# Reading a minibinder's interface with ApaG

The target is protein ApaG from Burkholderiaceae.

Target sequence: MRRAPRSPGASHTGCGRQAHRSECETESRRAQAPSGKPSGLPRFDRARAVRRFFRNGTTMSQYQFSVSAQTRYLPEQSNPERRQYAFAYTLTIRNTGQVPAQLIARHWVITDSENQVQEVKGLGVVGHQPLLQPGEQFEYTSWAVIETPQGAMRGSYFCVAEDGERFEAPVPEFALEMPRTLH

Starting binder: MSEVALDVIIFLVQARDKMDDLFFKFKDEGGGEEEKQKTLKIFEEILELFKERAAKYVSKKEKDEKKKEEFYKSIDEMADRMYNIHKNYLDN

Predicted structure:
Amino acid sequence: MRRAPRSPGASHTGCGRQAHRSECETESRRAQAPSGKPSGLPRFDRARAVRRFFRNGTTMSQYQFSVSAQTRYLPEQSNPERRQYAFAYTLTIRNTGQVPAQLIARHWVITDSENQVQEVKGLGVVGHQPLLQPGEQFEYTSWAVIETPQGAMRGSYFCVAEDGERFEAPVPEFALEMPRTLH
Amino acid sequence: MSEVALDVIIFLVQARDKMDDLFFKFKDEGGGEEEKQKTLKIFEEILELFKERAAKYVSKKEKDEKKKEEFYKSIDEMADRMYNIHKNYLDN
Repeated sequence: MRRAPRSPGASHTGCGRQAHRSECETESRRAQAPSGKPSGLPRFDRARAVRRFFRNGTTMSQYQFSVSAQTRYLPEQSNPERRQYAFAYTLTIRNTGQVPAQLIARHWVITDSENQVQEVKGLGVVGHQPLLQPGEQFEYTSWAVIETPQGAMRGSYFCVAEDGERFEAPVPEFALEMPRTLH
Repeated sequence: MSEVALDVIIFLVQARDKMDDLFFKFKDEGGGEEEKQKTLKIFEEILELFKERAAKYVSKKEKDEKKKEEFYKSIDEMADRMYNIHKNYLDN
């Protein structure tokens, strides 16, 4: 597992931390934180910069993480008789932008099949705030508990690029589903 | 990932969740230096508790002495990272 950011005093003053519940808060257990390229005239090759953004005929964002998720039901951590359905989720986060950027915080919206919605905000991911170079990825596993055998998670990561630009990386909704049993 | 590794993650994520709650409470209430030091002490207490739980779990479930040592080191490293992240942002 990658180590946390190496500069212990390198804090970013733009940490807009807000008081919110952890991603397991409603489950009552565990379960819930820059040398940019300024537009300079002759010394910055504008035609080359434009080509970077439009390579292959598509627009490429300068500040972008892409996120994918895989989930797994955890029978040993679940207790259906107490309405506790636990899931591991493994997230892969890749810097698909053009500028190095650091993941600072996470925001989750967890919805169960009875329309209960829970919001979680927290710092880092499993003790890390990874600084990802373009093309680099970070993978981690965490867990959530909901009161129904099916639900979903969605959210975002709050990130700060090396040049100071703040952006959010969306996490598209992914399902939390207990496997079906045959009758 | 092994069942033991997942359960170690679960223990430390539980500690982190409690630390997140306390951190945001501190930020919302605008505490001064005395409250910051109290908050840091509580972080240490939370982490000691959950590290101990994780280590005890590993001691019971893992029989390979080399793997046990690796888990104990991983527990300490994860807890230290979580502490340092939260401490860094208290100083804002």

Every structure and binding effect described here is computed, and none is measured.

## The middle of helix 1

Binder R16 forms a salt bridge with target E23 but also lies against the like-charged target R106. Would swapping R to I at position 16 change how the starting design binds?

Result: Yes, it is predicted to bind far more strongly, and this variant becomes the incumbent, the design that further swaps build on. I16 rests on target V126, and the pose shifts, separating binder Q14 from target W143 and binder M82 from target V126. Relief of the repulsion with R106 is the likely benefit.

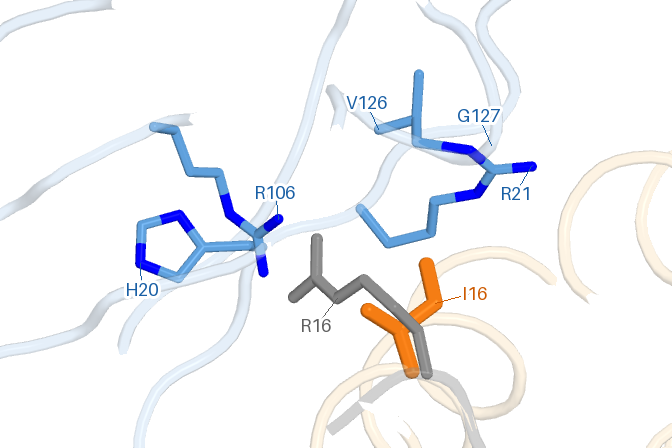
R to I at position 16 near target R106 and V126, with the old binder laid onto the new pose, the old side chain gray, the new one orange and target residues blue. Dashes in these pictures mark polar contacts in a single prediction; only those that persist from model to model count as bonds in the text.

Binder A5 has no steady target contact, I9 grazes target E23, T141 and S142, and I16 touches target V126. Is a variant with A to K at position 5, I to H at position 9 and I to E at position 16 worse at binding than the incumbent?

Result: No, it is predicted to be about equivalent, so the incumbent stays. In a different pose, E16 forms a salt bridge with target R106 and a hydrogen bond to the backbone of target V126. K5 stays free and H9 grazes target T141. Avoiding positive charge at position 16 may matter more than being hydrophobic, though the accompanying swaps blur that inference.

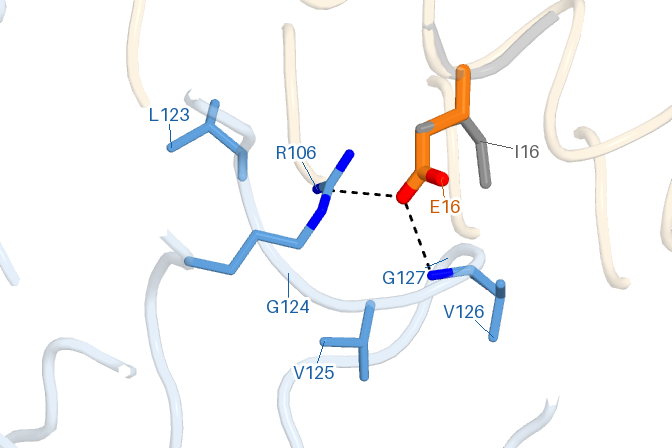
I to E at position 16 near target R106 and V126, with the old binder laid onto the new pose.

## Helix 2 and the ends of helix 1

Binder L49, in helix 2, makes no lasting contact with the target. Can you tell whether L to K at position 49 makes binding tighter or looser?

Result: Neither; predicted binding is about the same, and the swap is not kept. The pose shifts, but K49 also finds no partner, which probably explains the indifference.

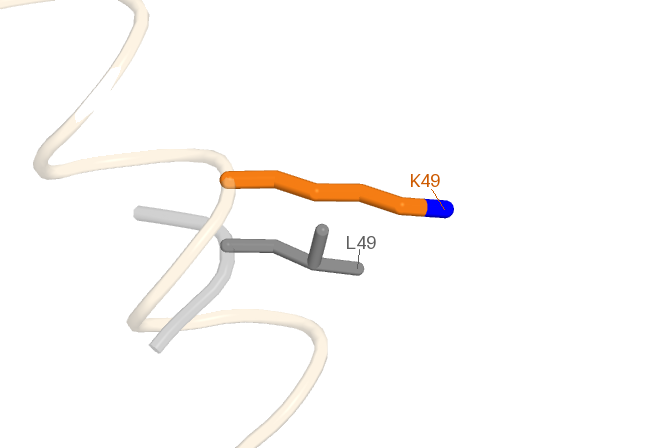
L to K at position 49, with no target residue near enough to draw.

Binder L6 nestles against target L74. Would L to K at position 6 make any difference to binding?

Result: Yes, predicted binding is far weaker, and the variant cannot be placed reliably on the target. A charged lysine is probably a poor replacement in a hydrophobic contact between two leucines.

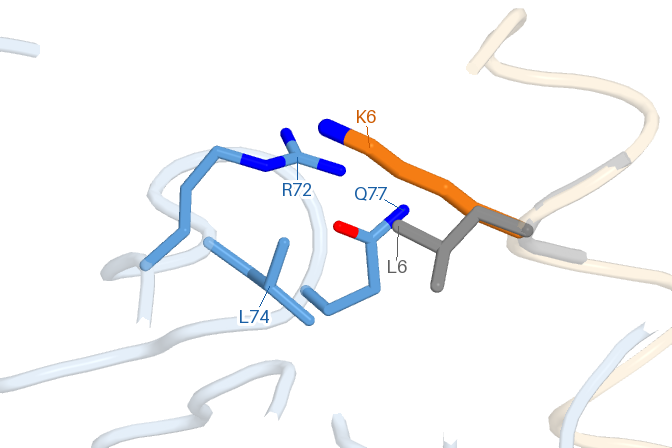
L to K at position 6, laid onto the earlier pose beside target R72, L74 and Q77.

Binder F23 leans on target L123. Is the variant with F to A at position 23 a worse binder than the incumbent?

Result: No, it is predicted to be better, and it becomes the incumbent. A23 has no steady contact, but the pose shifts and binder F24 now reaches L123, while binder Y89 loses its contacts with target I104 and Q129. Removing one bulky ring may let its neighbour settle against the target.

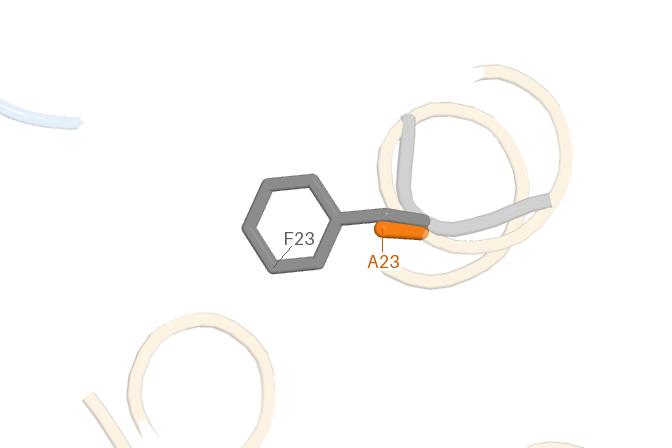
F to A at position 23, with the old binder laid onto the new pose and no target residue near enough to draw.

Binder M1, just ahead of helix 1, touches target T141. Does M to F at position 1 tighten or loosen binding?

Result: It loosens predicted binding greatly. F1 touches target R72 as well as T141 in a shifted pose. These contacts do not explain the loss, but they show that an added contact need not help.

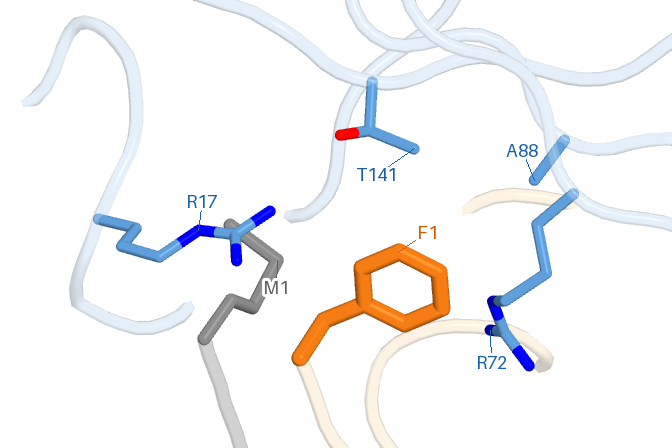
M to F at position 1 near target R72 and T141.

## Helix 3 and its partners on helix 1

Binder L6 touches target L74, D28 has no steady partner, and Y89 lies against target L123. Would L to F at position 6, D to Y at position 28 and Y to W at position 89 alter binding?

Result: Yes, the variant is predicted to bind far more weakly, with no dependable pose. Larger rings may fit poorly against the two target leucines, but no single swap can be blamed.

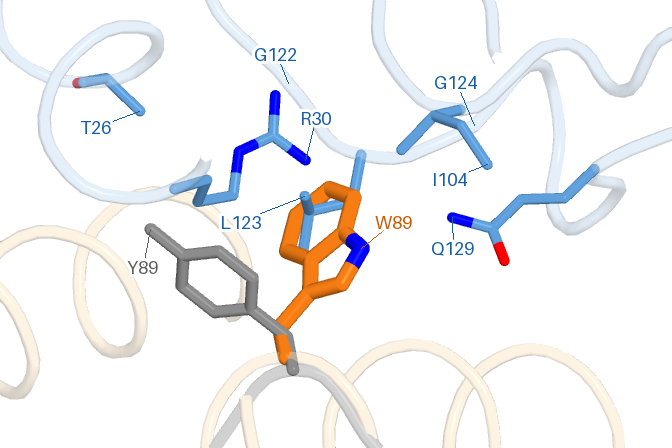
Y to W at position 89, laid onto the earlier pose near target I104, L123 and Q129.

Binder I85 sits among target L123, G127, H128 and Q129. Is the variant with I to S at position 85 worse than the incumbent?

Result: Yes, its computed binding is far worse. The pose shifts, and S85 only brushes Q129. Small, polar serine probably cannot fill the space that isoleucine occupies against this target loop.

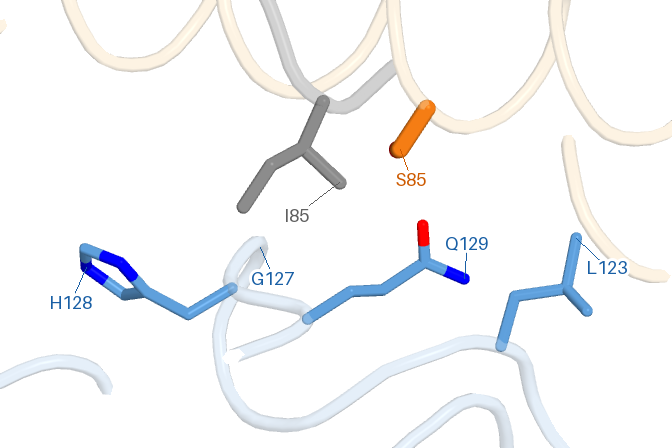
I to S at position 85 beside target L123, G127, H128 and Q129.

Binder D20 forms a salt bridge with target R106, touches target G122 and hydrogen-bonds to the backbone of target L123. Binder M1 touches target T141, while K27 has no steady partner. Would you expect tighter or looser binding from M to T at position 1, D to N at position 20 and K to E at position 27?

Result: Far looser, by prediction, and the pose is uncertain. Asparagine keeps the size of aspartate but lacks the charge for a salt bridge, a plausible cause that this variant does not isolate.

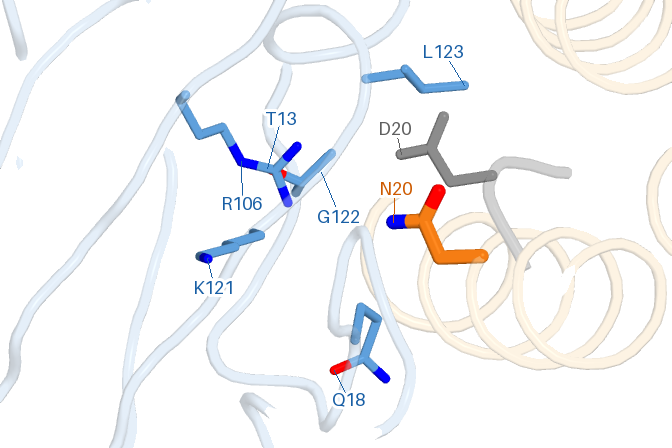
D to N at position 20 near target R106, G122 and L123.

Binder Q14 grazes target P8 and W143, D20 pairs with target R106, and I85 lies along the target loop around H128. Would Q to E at position 14, D to E at position 20 and I to M at position 85 change binding?

Result: Yes, modelled binding is far weaker, and no trustworthy pose emerges. Position 20 keeps its charge and position 85 stays hydrophobic, so length and shape may matter, although the new charge at position 14 could also contribute.

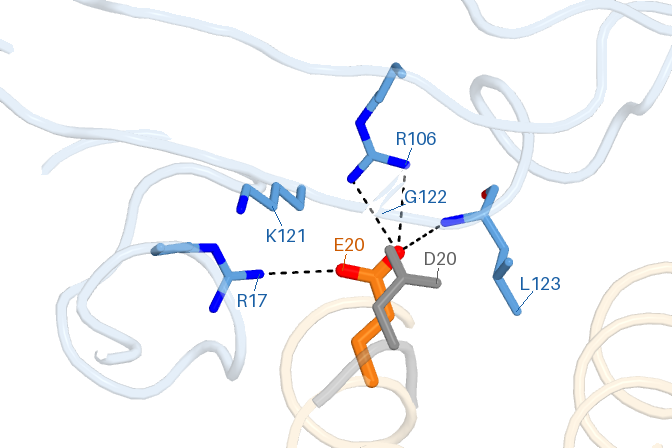
D to E at position 20 near target R106, K121 and L123.

Binder I9 brushes target T141 and S142, V13 rests on target W143, and D20 holds target R106. Is binding worse with I to T at position 9, V to S at position 13 and D to E at position 20?

Result: Yes, it is predicted to be far worse, with no reliable placement. The longer acid is again a suspect, but so is the loss of hydrophobic surface facing the target strand that carries W143.

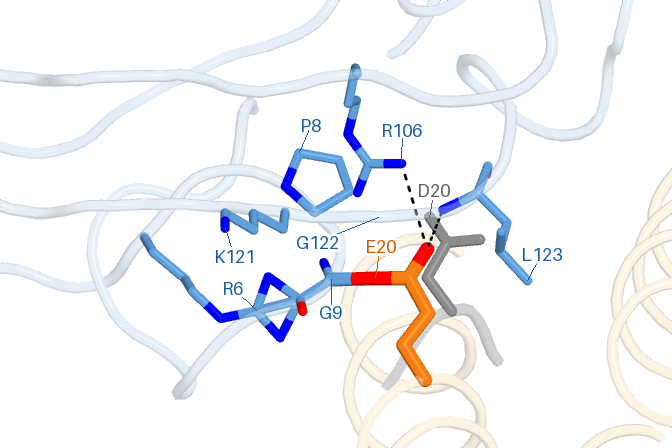
D to E at position 20 with target P8, R106, G122 and L123.

Binder D7 hydrogen-bonds to target Q77. Binder R81 hydrogen-bonds to target H128 and the backbone of target G127, and I85 touches that same loop. Do D to Y at position 7, R to I at position 81 and I to V at position 85 tighten or loosen binding?

Result: They loosen predicted binding greatly and leave the pose unresolved. Isoleucine cannot make arginine's side-chain hydrogen bonds, and valine offers less bulk at position 85, so helix 3 may lose its hold. The share of each swap is unknown.

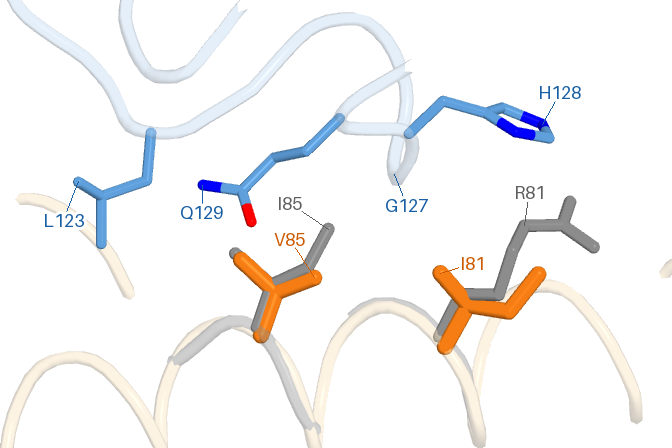
I to V at position 85 and R to I at position 81, laid onto the earlier pose beside target G127, H128 and Q129.

## Along the face of helix 1

Binder E3 sits near the like-charged target E76, I10 touches target Q77 and W143, and I16 touches target V126. Would E to D at position 3, I to S at position 10 and I to Y at position 16 affect binding?

Result: Yes, it is predicted to be far weaker, in a different pose. D3 remains near E76, and S10 keeps only W143. Y16 touches target L123, V126 and G127 and hydrogen-bonds to the backbones of L123 and G127. Those additions may fail to offset the smaller side chain at position 10, or the ring may itself displace the helix.

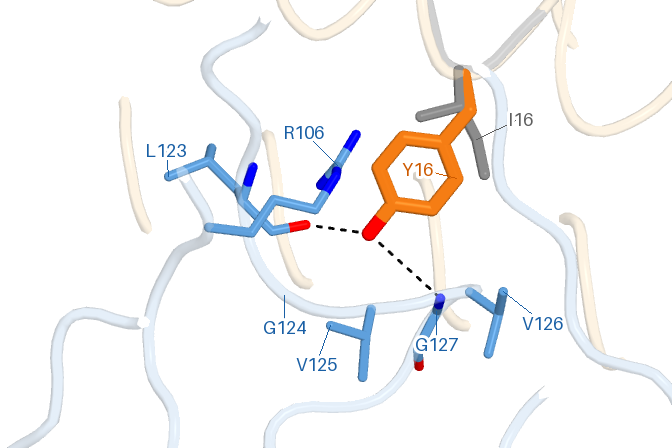
I to Y at position 16 near target L123, V126 and G127, with the old binder laid onto the new pose.

Binder D7 bonds to target Q77, D17 touches target P8, and K27 has no regular contact. Is a variant with D to L at position 7, D to L at position 17 and K to Y at position 27 worse than the incumbent?

Result: Yes, its expected binding is far worse, and it has no convincing pose. Losing two acids may weaken attraction to the target's arginines, though the cause is not isolated.

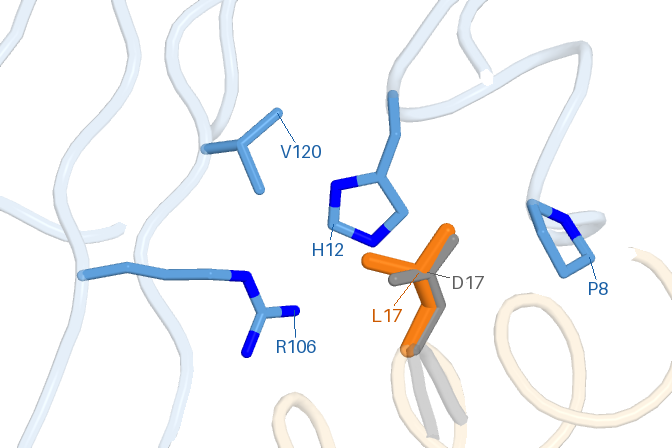
D to L at position 17, laid onto the earlier pose near target P8 and R106.

Binder I9 only skims target T141 and S142. Would you say that I to F at position 9 gives tighter or looser binding?

Result: Far looser, the prediction says, with no settled pose. A light contact need not mean spare room, and the rigid ring may crowd the target strand.

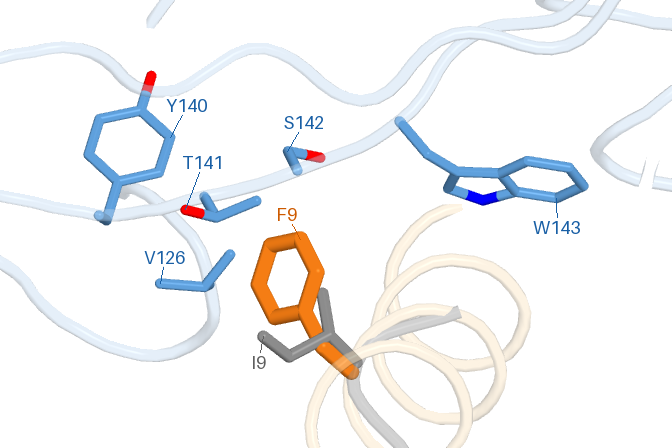
I to F at position 9, laid onto the earlier pose near target T141, S142 and W143.

Binder I16 touches target V126, D20 pairs with target R106, and D28 has no lasting contact. Would I to N at position 16, D to Y at position 20 and D to Y at position 28 leave binding any different?

Result: Yes, computed binding is far weaker, and the placement is doubtful. Giving up a hydrophobic side chain and a salt-bridging acid together is a likely cause, though their effects cannot be separated.

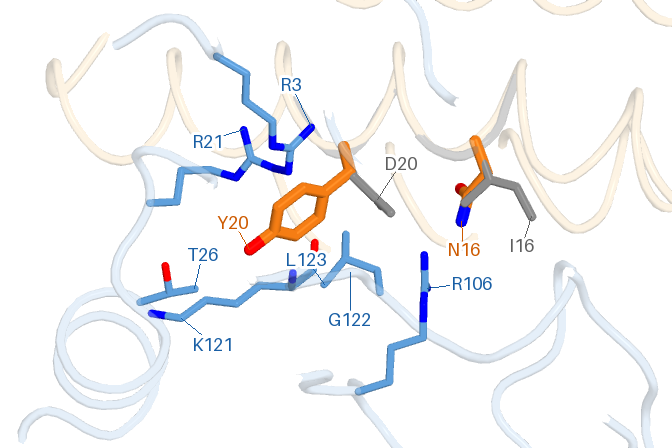
D to Y at position 20 and I to N at position 16, laid onto the earlier pose near target R106, G122 and L123.

Binder D21 has no steady partner on the target. Is the variant with D to Y at position 21 worse at binding?

Result: No, it is predicted to be about equivalent, and the incumbent stays. The pose shifts, but Y21 also makes no steady contact, so the added ring probably has little to offer.

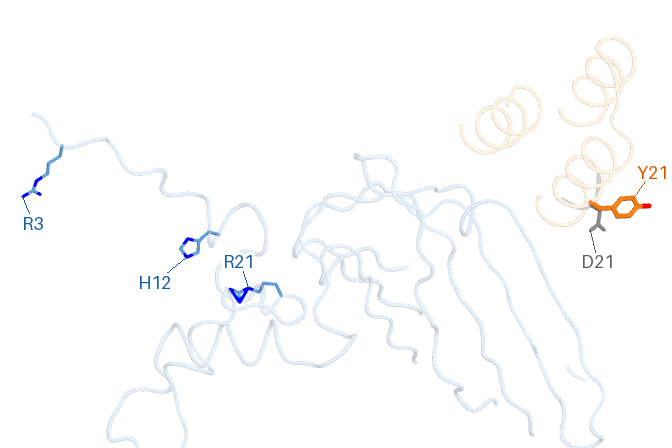
D to Y at position 21 with target R3, H12 and R21.

Binder D7 hydrogen-bonds to target Q77, D21 has no regular contact, and M82 touches target G127. Do D to V at position 7, D to P at position 21 and M to T at position 82 make binding tighter or looser?

Result: Tighter, by prediction, and all three swaps are kept. In a shifted pose, V7 only grazes Q77, T82 only grazes G127, and P21 has no steady partner. These contacts do not explain the gain, especially as proline usually strains a helix, and no one swap can take the credit.

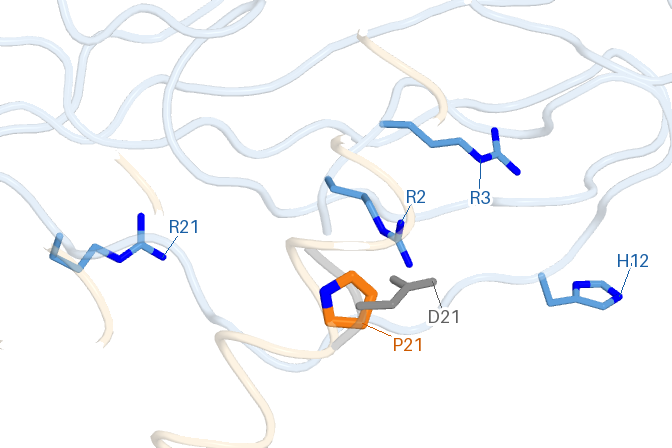
D to P at position 21 with target R2, R3, H12 and R21.

## The whole interface

The best design, predicted to bind far better than the start, carries D to V at position 7, R to I at position 16, D to P at position 21, F to A at position 23 and M to T at position 82.

Its sequence: MSEVALVVIIFLVQAIDKMDPLAFKFKDEGGGEEEKQKTLKIFEEILELFKERAAKYVSKKEKDEKKKEEFYKSIDEMADRTYNIHKNYLDN

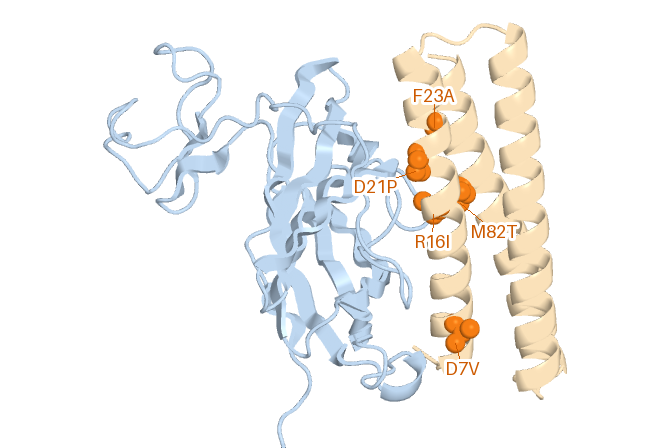
The final complex, with the target pale blue, the binder pale orange and side chains that differ from the start as orange spheres.

What does ApaG want from a binder? The predictions favor moderately sized hydrophobic side chains along helix 1: L6 against target L74, I10 and V13 against target W143, and L12 and I16 against target V126. They also favor a small residue at binder position 23, with F24 covering target K121 to L123. On helix 3, binder I85 fills the space against target G127 to Q129, R81 hydrogen-bonds to that loop, and H86 and Y89 meet target L123.

Binder D20 appears to suit target R106, although it is only ever replaced alongside other swaps, and binder D17 pairs with target R3 in the best design. Single swaps give the clearest warnings: the predictions disfavor arginine at position 16, lysine at position 6, serine at position 85, and phenylalanine at positions 1, 9 and 23.